Q: What chemical problem does this site pose for a binder?

A: The target, a DUF2188 domain-containing protein, presents strands bearing a tryptophan, isoleucines and lysines, bordered by glycine-rich loops. A binder has to cover greasy side chains while accommodating nearby charges and exposed backbone. Nothing here has been made or assayed, so all structures and binding outcomes are computed.

Q: The target sequence is: MTGKNQWVSPHGDQWAVKGAGNGKATKLFDKKSDALDFAKNVAKNQHSELIGQKQNGQINLKNSYGKDPFPPKDKN

The starting binder, a nanobody, is: QVQLQESGGGLVQPGGSLRLSCAASGDIDSNALLGWYRQSPGKQRELVATIDGRGGAFHVYSVKGRFTISRENAKNAWYLQMNSLKPEDTGVYYCHALLRGLRQSWGQGTQVTVSS

Predicted structure:
Amino acid sequence: MTGKNQWVSPHGDQWAVKGAGNGKATKLFDKKSDALDFAKNVAKNQHSELIGQKQNGQINLKNSYGKDPFPPKDKN
Amino acid sequence: QVQLQESGGGLVQPGGSLRLSCAASGDIDSNALLGWYRQSPGKQRELVATIDGRGGAFHVYSVKGRFTISRENAKNAWYLQMNSLKPEDTGVYYCHALLRGLRQSWGQGTQVTVSS
């Protein structure tokens, strides 16, 4: 059973990490890089995907850590 | 190629409800990220909600608790239930799929107008 995909989203002046389908954020971070590191580790452990948003809400990152951990990754 | 067609838009009073539907022609893989975007007058197109292949939904804060995305895999379709509509929800709503190989597919858009 694989875990939920992990979102890194803007949340005011902070960045929220949230599993898809959850009602509340797992954790808030001041820096996007820290949120991404946390969410990446969760997605790796759960064999799921990391989905990242820019400050304006556009999706700019979608990385899979499931079946093939080396596929080309989105860049921004 | 995958083509997307929206339906369900229209004019509704504040507090009302609408249900948008997106039908896809062609194959949508199980890992596709399916969603809805909107473009309000004078603003850029923005994400509203997504649903992933595991059934995990993501809703942006401004619609959380009012909008619900869902999907029907057997029909190659996904939906946006919009409740408690506000004038600021007015805009053109587009269905969207992020497919295998990072390909994107967009619908042509359906107008939603929330006005007294």

How do the two meet?

A: With each chain numbered sequentially, the binder's Leu33, Leu47, Thr50 and Phe58 gather around target Trp7. Its CDR2 loop hydrogen-bonds to target Asn5 and Gly21, while CDR3 reaches target Lys62. Each design is compared with the working design, the best so far.

Q: Binder Phe58, in CDR2, rests against target Trp7 and Gln53. What does F58M do?

A: It gives a better predicted binder and becomes the working design. Methionine keeps Trp7 and trades Gln53 for target Lys18 and Ala20. A flexible chain may follow this surface more closely than a rigid ring.

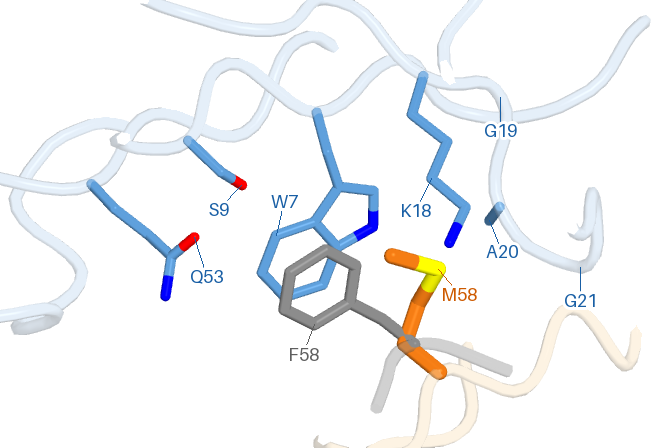
F58M near target Trp7, Lys18, Ala20 and Gln53, with the old side chain gray, the new one orange and target residues blue. Here and below, any dashes link polar atoms that lie close in one sampled model; only those that persist from model to model count as bonds in the text.

Q: Next come N31D, A32V, G56S and L99F together. Binder Asn31, in CDR1, contacts target Glu49 and makes a backbone hydrogen bond to target Lys62. Binder Ala32 and Leu99 graze that lysine, and Gly56 grazes target Ala20 and Gly21. What happens?

A: The design underperforms badly in silico, with no reliable placement on the target. Aspartate might repel Glu49, but any of the four replacements could be responsible.

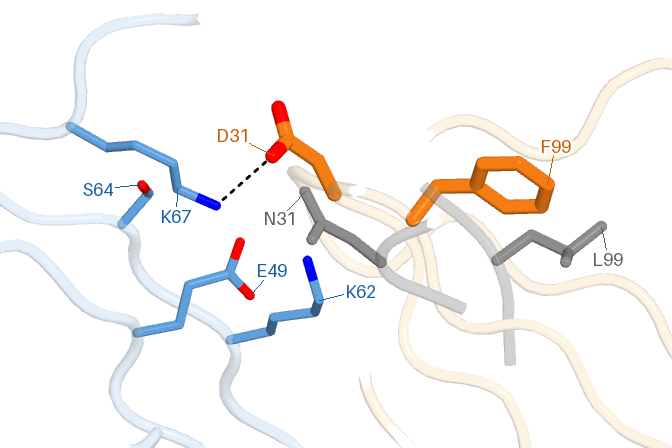
N31D and L99F with target Glu49, Lys62, Ser64 and Lys67.

Q: What about N31D with T50Y, L98A and L102A? Binder Thr50 touches target Trp7. In CDR3, Leu98 lies on target Ile59 and Lys62, and Leu102 on target Asn60 and Leu61.

A: Predicted affinity is far lower, and again no dependable complex emerges. N31D is common to both designs, but crowding by tyrosine or the loss of two leucines could equally explain this one.

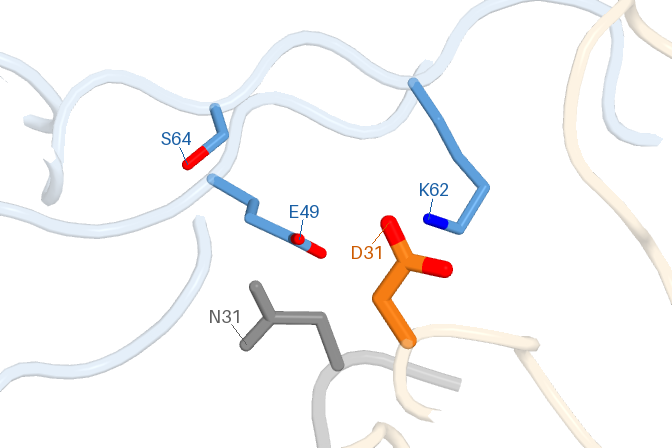
N31D beside target Glu49, Lys62 and Ser64.

Q: Binder Ala57, in CDR2, forms a backbone-to-backbone hydrogen bond with target Gly21. How does A57V fare?

A: It is about level by the score, so alanine stays. The bond persists, as might be expected of a contact that does not use the side chain.

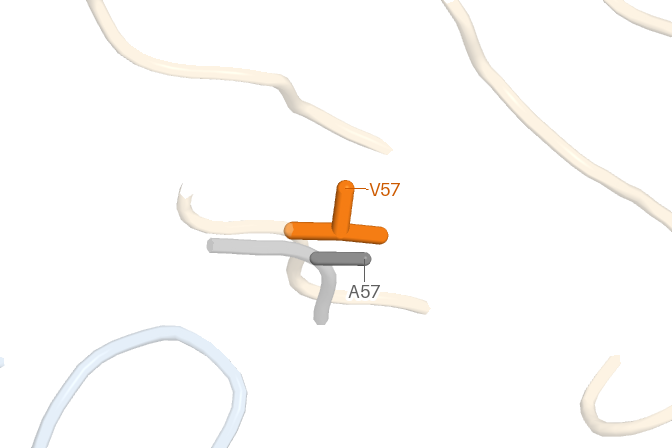
A57V, with no target residue near enough to be drawn.

Q: Now take G53R, R54L, M58Q and L98M. Binder Gly53 has no steady contact. Arg54 hydrogen-bonds to target Asn5 and the backbone of Gly3 and His47, and touches target Ser48. Binder Met58 lies on target Trp7, Lys18 and Ala20, and Leu98 on target Ile59 and Lys62.

A: This combination outperforms the working design in silico, and all four replacements carry forward. Binder Arg53 just brushes target Thr2, and Leu54 brushes Thr2 and Gly3, giving up the old hydrogen bonds. Binder Met98 keeps the leucine's partners. Gln58 stays on target Trp7 and adds a hydrogen bond to the Gly21 backbone. That bond may help, though no single replacement can be credited.

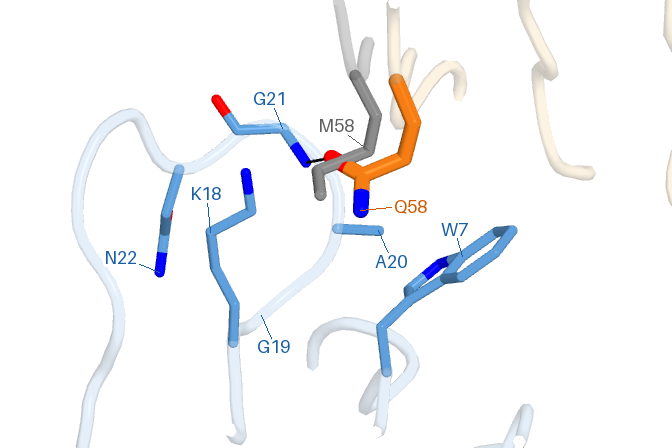
M58Q among target Trp7, Lys18, Ala20 and Gly21.

Q: Binder Asp52, in CDR2, hydrogen-bonds to target Asn5. What comes of D52E?

A: A much poorer predicted binder, which finds no convincing position. The charge is unchanged, so the extra methylene probably carries the carboxylate past its partner.

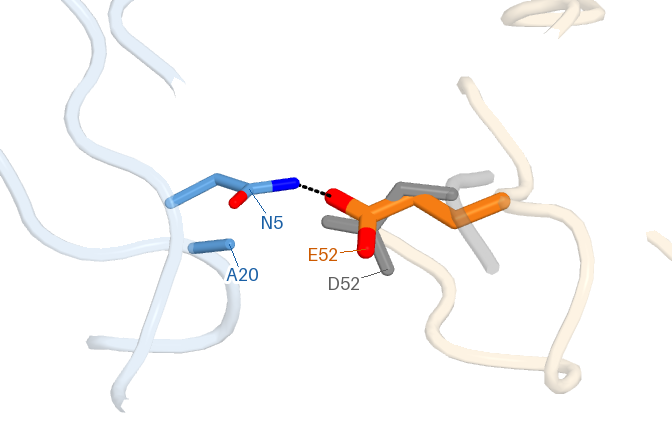
D52E with target Asn5 and Ala20.

Q: Binder Arg53 makes only glancing contact with target Thr2. And R53F?

A: It is far inferior by the score, with no trustworthy complex. So slight a contact does not explain the loss. An aromatic ring may suit these polar surroundings poorly, or disturb the loop.

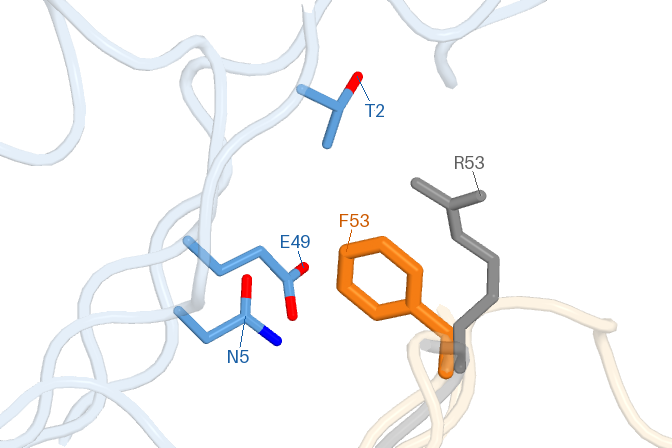
R53F laid onto the earlier design's pose, near target Thr2, Asn5 and Glu49.

Q: Binder Gly101, in CDR3, has no lasting contact with the target. What does G101I do?

A: Predicted affinity is higher, and this becomes the working design. Isoleucine settles against target Ile59, Asn60 and Leu61, taking over the latter two from binder Leu102, while binder Leu99 gains a backbone hydrogen bond to target Lys62. The branched chain seems to cover a hydrophobic patch and seat the loop against the strand.

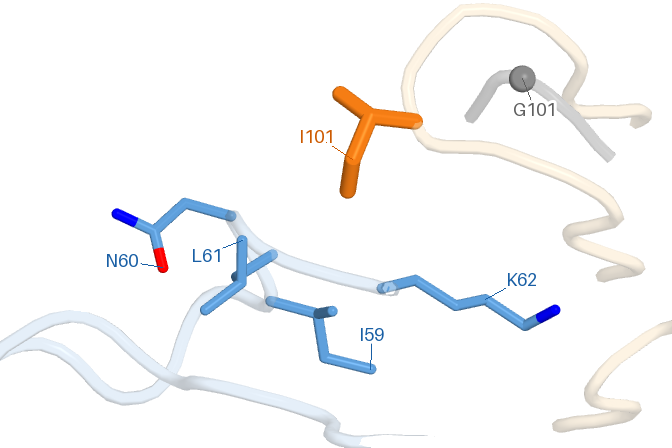
G101I with target Ile59, Asn60, Leu61 and Lys62, the old binder laid onto the new pose.

Q: Binder Gly56, in CDR2, skims target Ala20 and Gly21. What is the result of G56V?

A: It underperforms by a wide margin in silico. Valine packs against target Ala20, as binder Gln58 now does, and binder Leu33 reaches target Lys62. These added contacts do not account for the drop. The turn may need backbone angles that glycine adopts most easily.

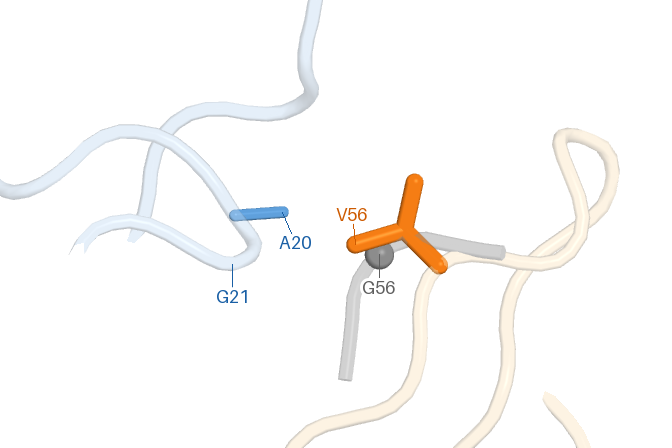
G56V next to target Ala20 and Gly21.

Q: And G56R, at that same lightly touching glycine?

A: Predicted affinity is much lower, and the binder has no reliable placement. Since a short branched chain and a long charged one both do badly, losing glycine itself is the likely problem.

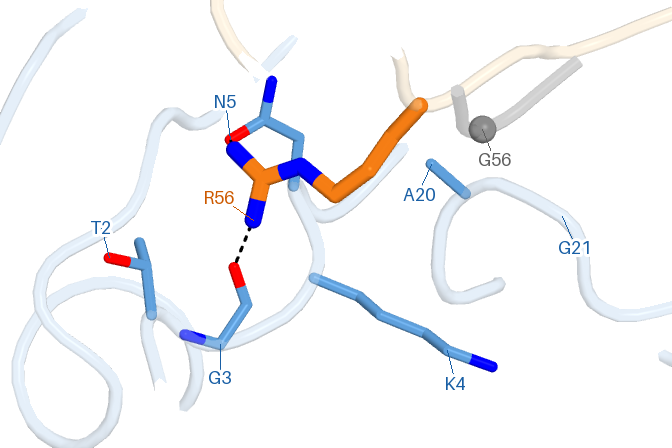
G56R near target Thr2, Asn5, Ala20 and Gly21.

Q: Binder Gln58 touches target Trp7 and bonds to the Gly21 backbone. How does Q58K compare?

A: It is a poorer predicted binder. Lysine keeps Trp7 but hydrogen-bonds to target Ser9 instead of Gly21. That may be an unequal trade, and a positive charge near target Lys18 may add to the cost.

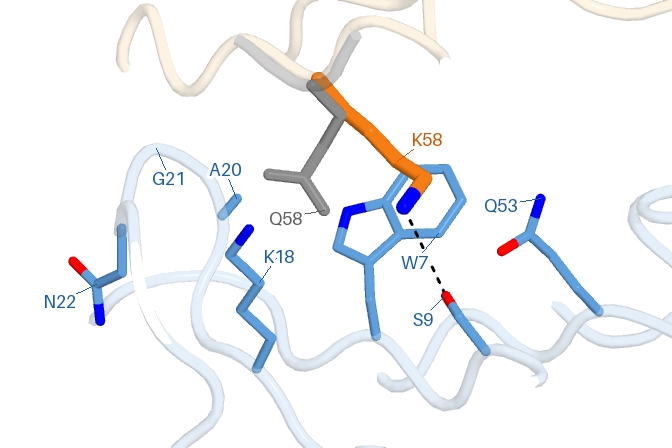
Q58K among target Trp7, Ser9, Lys18 and Gly21.

Q: Binder Leu33, in CDR1, lies against target Trp7 and Ile51. What about L33V?

A: The design is greatly inferior by the score. Valine touches Trp7 and target Lys62 but loses Ile51, and binder Gln58 loses its bond to target Gly21. The shorter chain probably cannot span the hydrophobic pair, letting the binder shift.

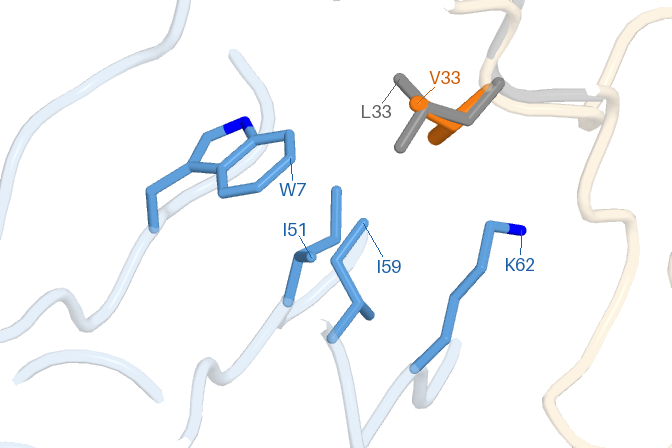
L33V with target Trp7, Ile51, Ile59 and Lys62.

Q: Returning to binder Asp52 and its bond with target Asn5, what does D52Y give?

A: Far lower predicted affinity and no credible docked arrangement. Tyrosine removes the charge and probably brings too much bulk for a spot that a short acid fits.

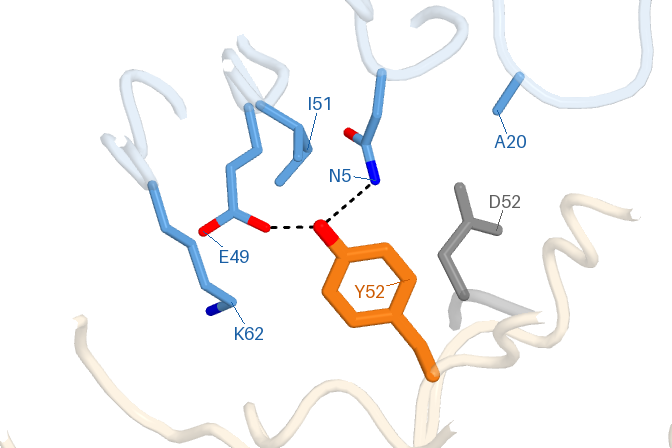
D52Y near target Asn5, Glu49, Ile51 and Lys62.

Q: Binder Thr50, in CDR2, sits against target Trp7. How does T50H do?

A: It underperforms heavily in silico. Histidine still touches Trp7, but the bond from binder Gln58 to target Gly21 disappears. The larger ring may push the neighbouring contacts out of alignment.

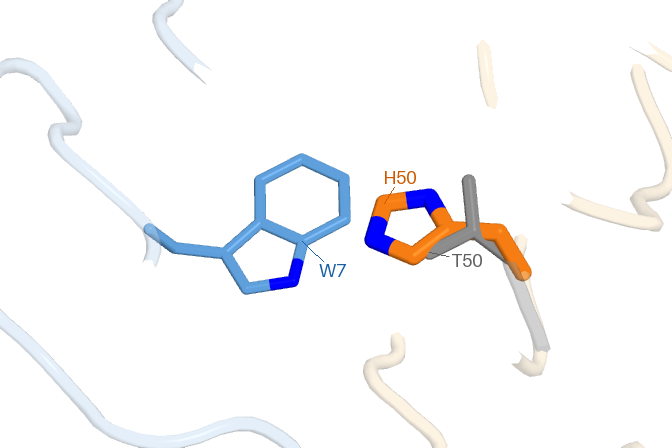
T50H against target Trp7.

Q: Binder Leu99, in CDR3, bonds through its backbone to target Lys62. What happens with L99M?

A: Predicted affinity is essentially unchanged, and leucine is retained. The bond survives, and binder Ile101 also touches Lys62. A similarly sized nonpolar chain seems to support the loop equally well.

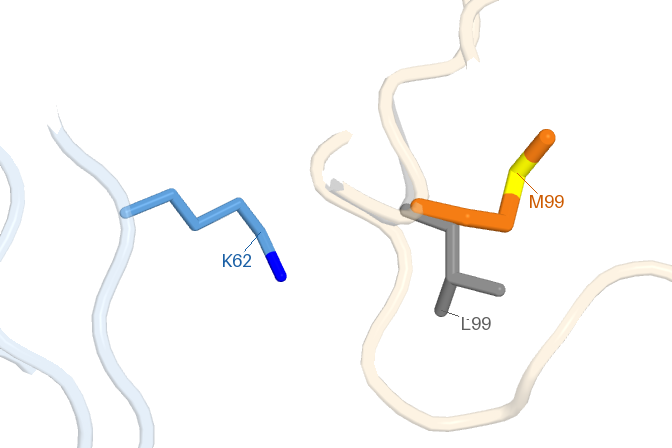
L99M beside target Lys62.

Q: What if D52N replaces the binder aspartate that bonds to target Asn5?

A: That makes a far poorer predicted binder, without a dependable pose. Asparagine has nearly the same shape but is neutral and swaps an acceptor for a donor. Together with glutamate and tyrosine, it suggests that both the carboxylate and its short reach matter.

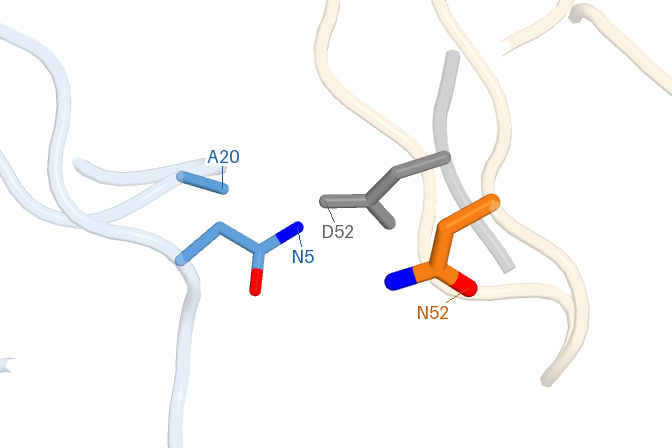
D52N with target Asn5 and Ala20.

Q: And L99D, at the binder leucine whose backbone holds target Lys62?

A: By the score it is far inferior. Aspartate only grazes the lysine, forming no salt bridge, and the backbone bond is gone. Binder Ile101 loses target Ile59 and Asn60, binder Gln58 switches its bond from target Gly21 to Lys18, and binder Leu33 and Leu102 pick up target Lys62. A charge in place of a nonpolar chain apparently rearranges CDR3.

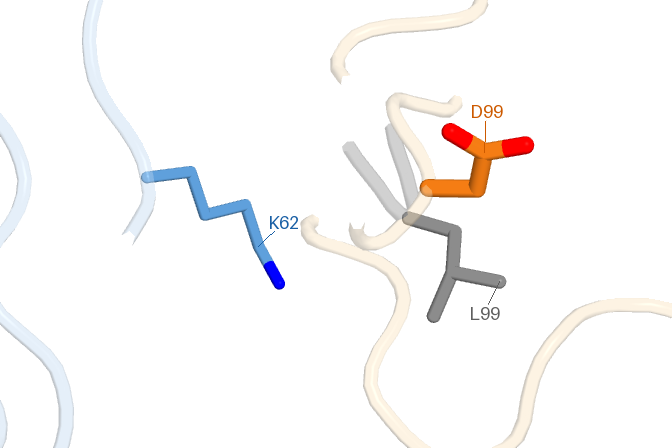
L99D beside target Lys62.

Q: Binder Ile101 covers target Ile59, Asn60 and Leu61. How does I101F fare?

A: Predicted affinity is much lower. Phenylalanine makes no steady contact, binder Leu102 returns to Asn60 and Leu61, and binder Leu99 loses its bond to target Lys62. The ring likely fits poorly where isoleucine nestles, so hydrophobicity alone seems insufficient.

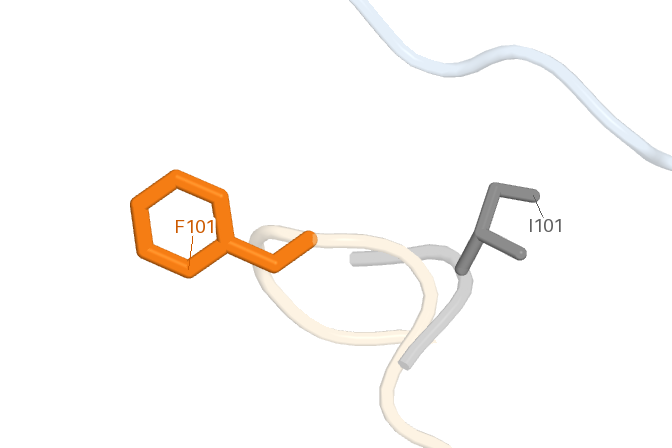
I101F with the old binder laid onto the new pose and no target residue near enough to be drawn.

Q: What does T50S do to the binder threonine that touches target Trp7?

A: It underperforms in silico, though less severely than histidine. Serine keeps the contact, but binder Gln58 again loses target Gly21. With both larger and smaller residues doing worse, threonine's size seems to set the spacing here.

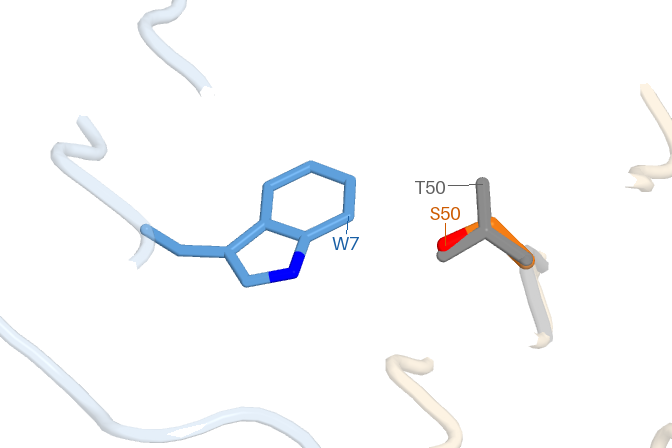
T50S against target Trp7.

Q: Which design is best overall?

A: The one carrying G53R, R54L, F58Q, L98M and G101I. It is a far better predicted binder than the start, with a confidently modelled interface.

Its sequence is: QVQLQESGGGLVQPGGSLRLSCAASGDIDSNALLGWYRQSPGKQRELVATIDRLGGAQHVYSVKGRFTISRENAKNAWYLQMNSLKPEDTGVYYCHAMLRILRQSWGQGTQVTVSS

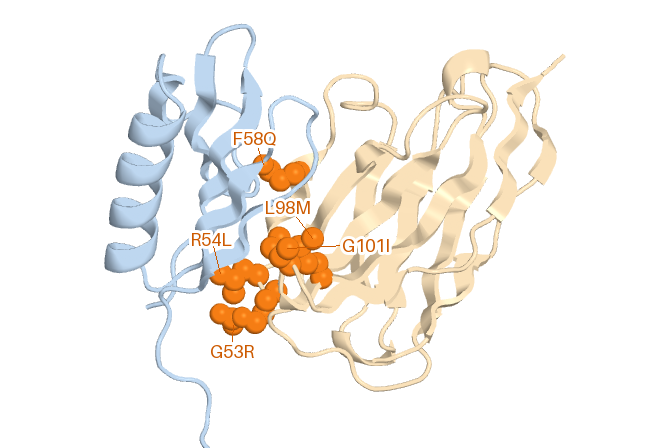
The whole final complex, with the target pale blue, the binder pale orange and side chains that differ from the start as orange spheres.

Q: What does this target want from a binder?

A: The predictions favor closely fitted side chains around target Trp7: leucine at binder position 33, which also reaches target Ile51, threonine at 50, and glutamine at 58, which also bonds to the target's Gly21 backbone. In CDR2 they further favor aspartate at 52, facing target Asn5, and glycine at 56.

Along the target's Ile59 to Lys62 stretch, they favor isoleucine at binder position 101, with nonpolar chains such as methionine at 98 and leucine or methionine at 99. Binder positions 31, 57 and 99 supply backbone hydrogen bonds, and the latter two tolerate conservative replacements.

They disfavor phenylalanine at binder positions 53 and 101, lysine at 58, aspartate at 99, a shorter chain at 33, and every replacement tried at 50, 52 and 56.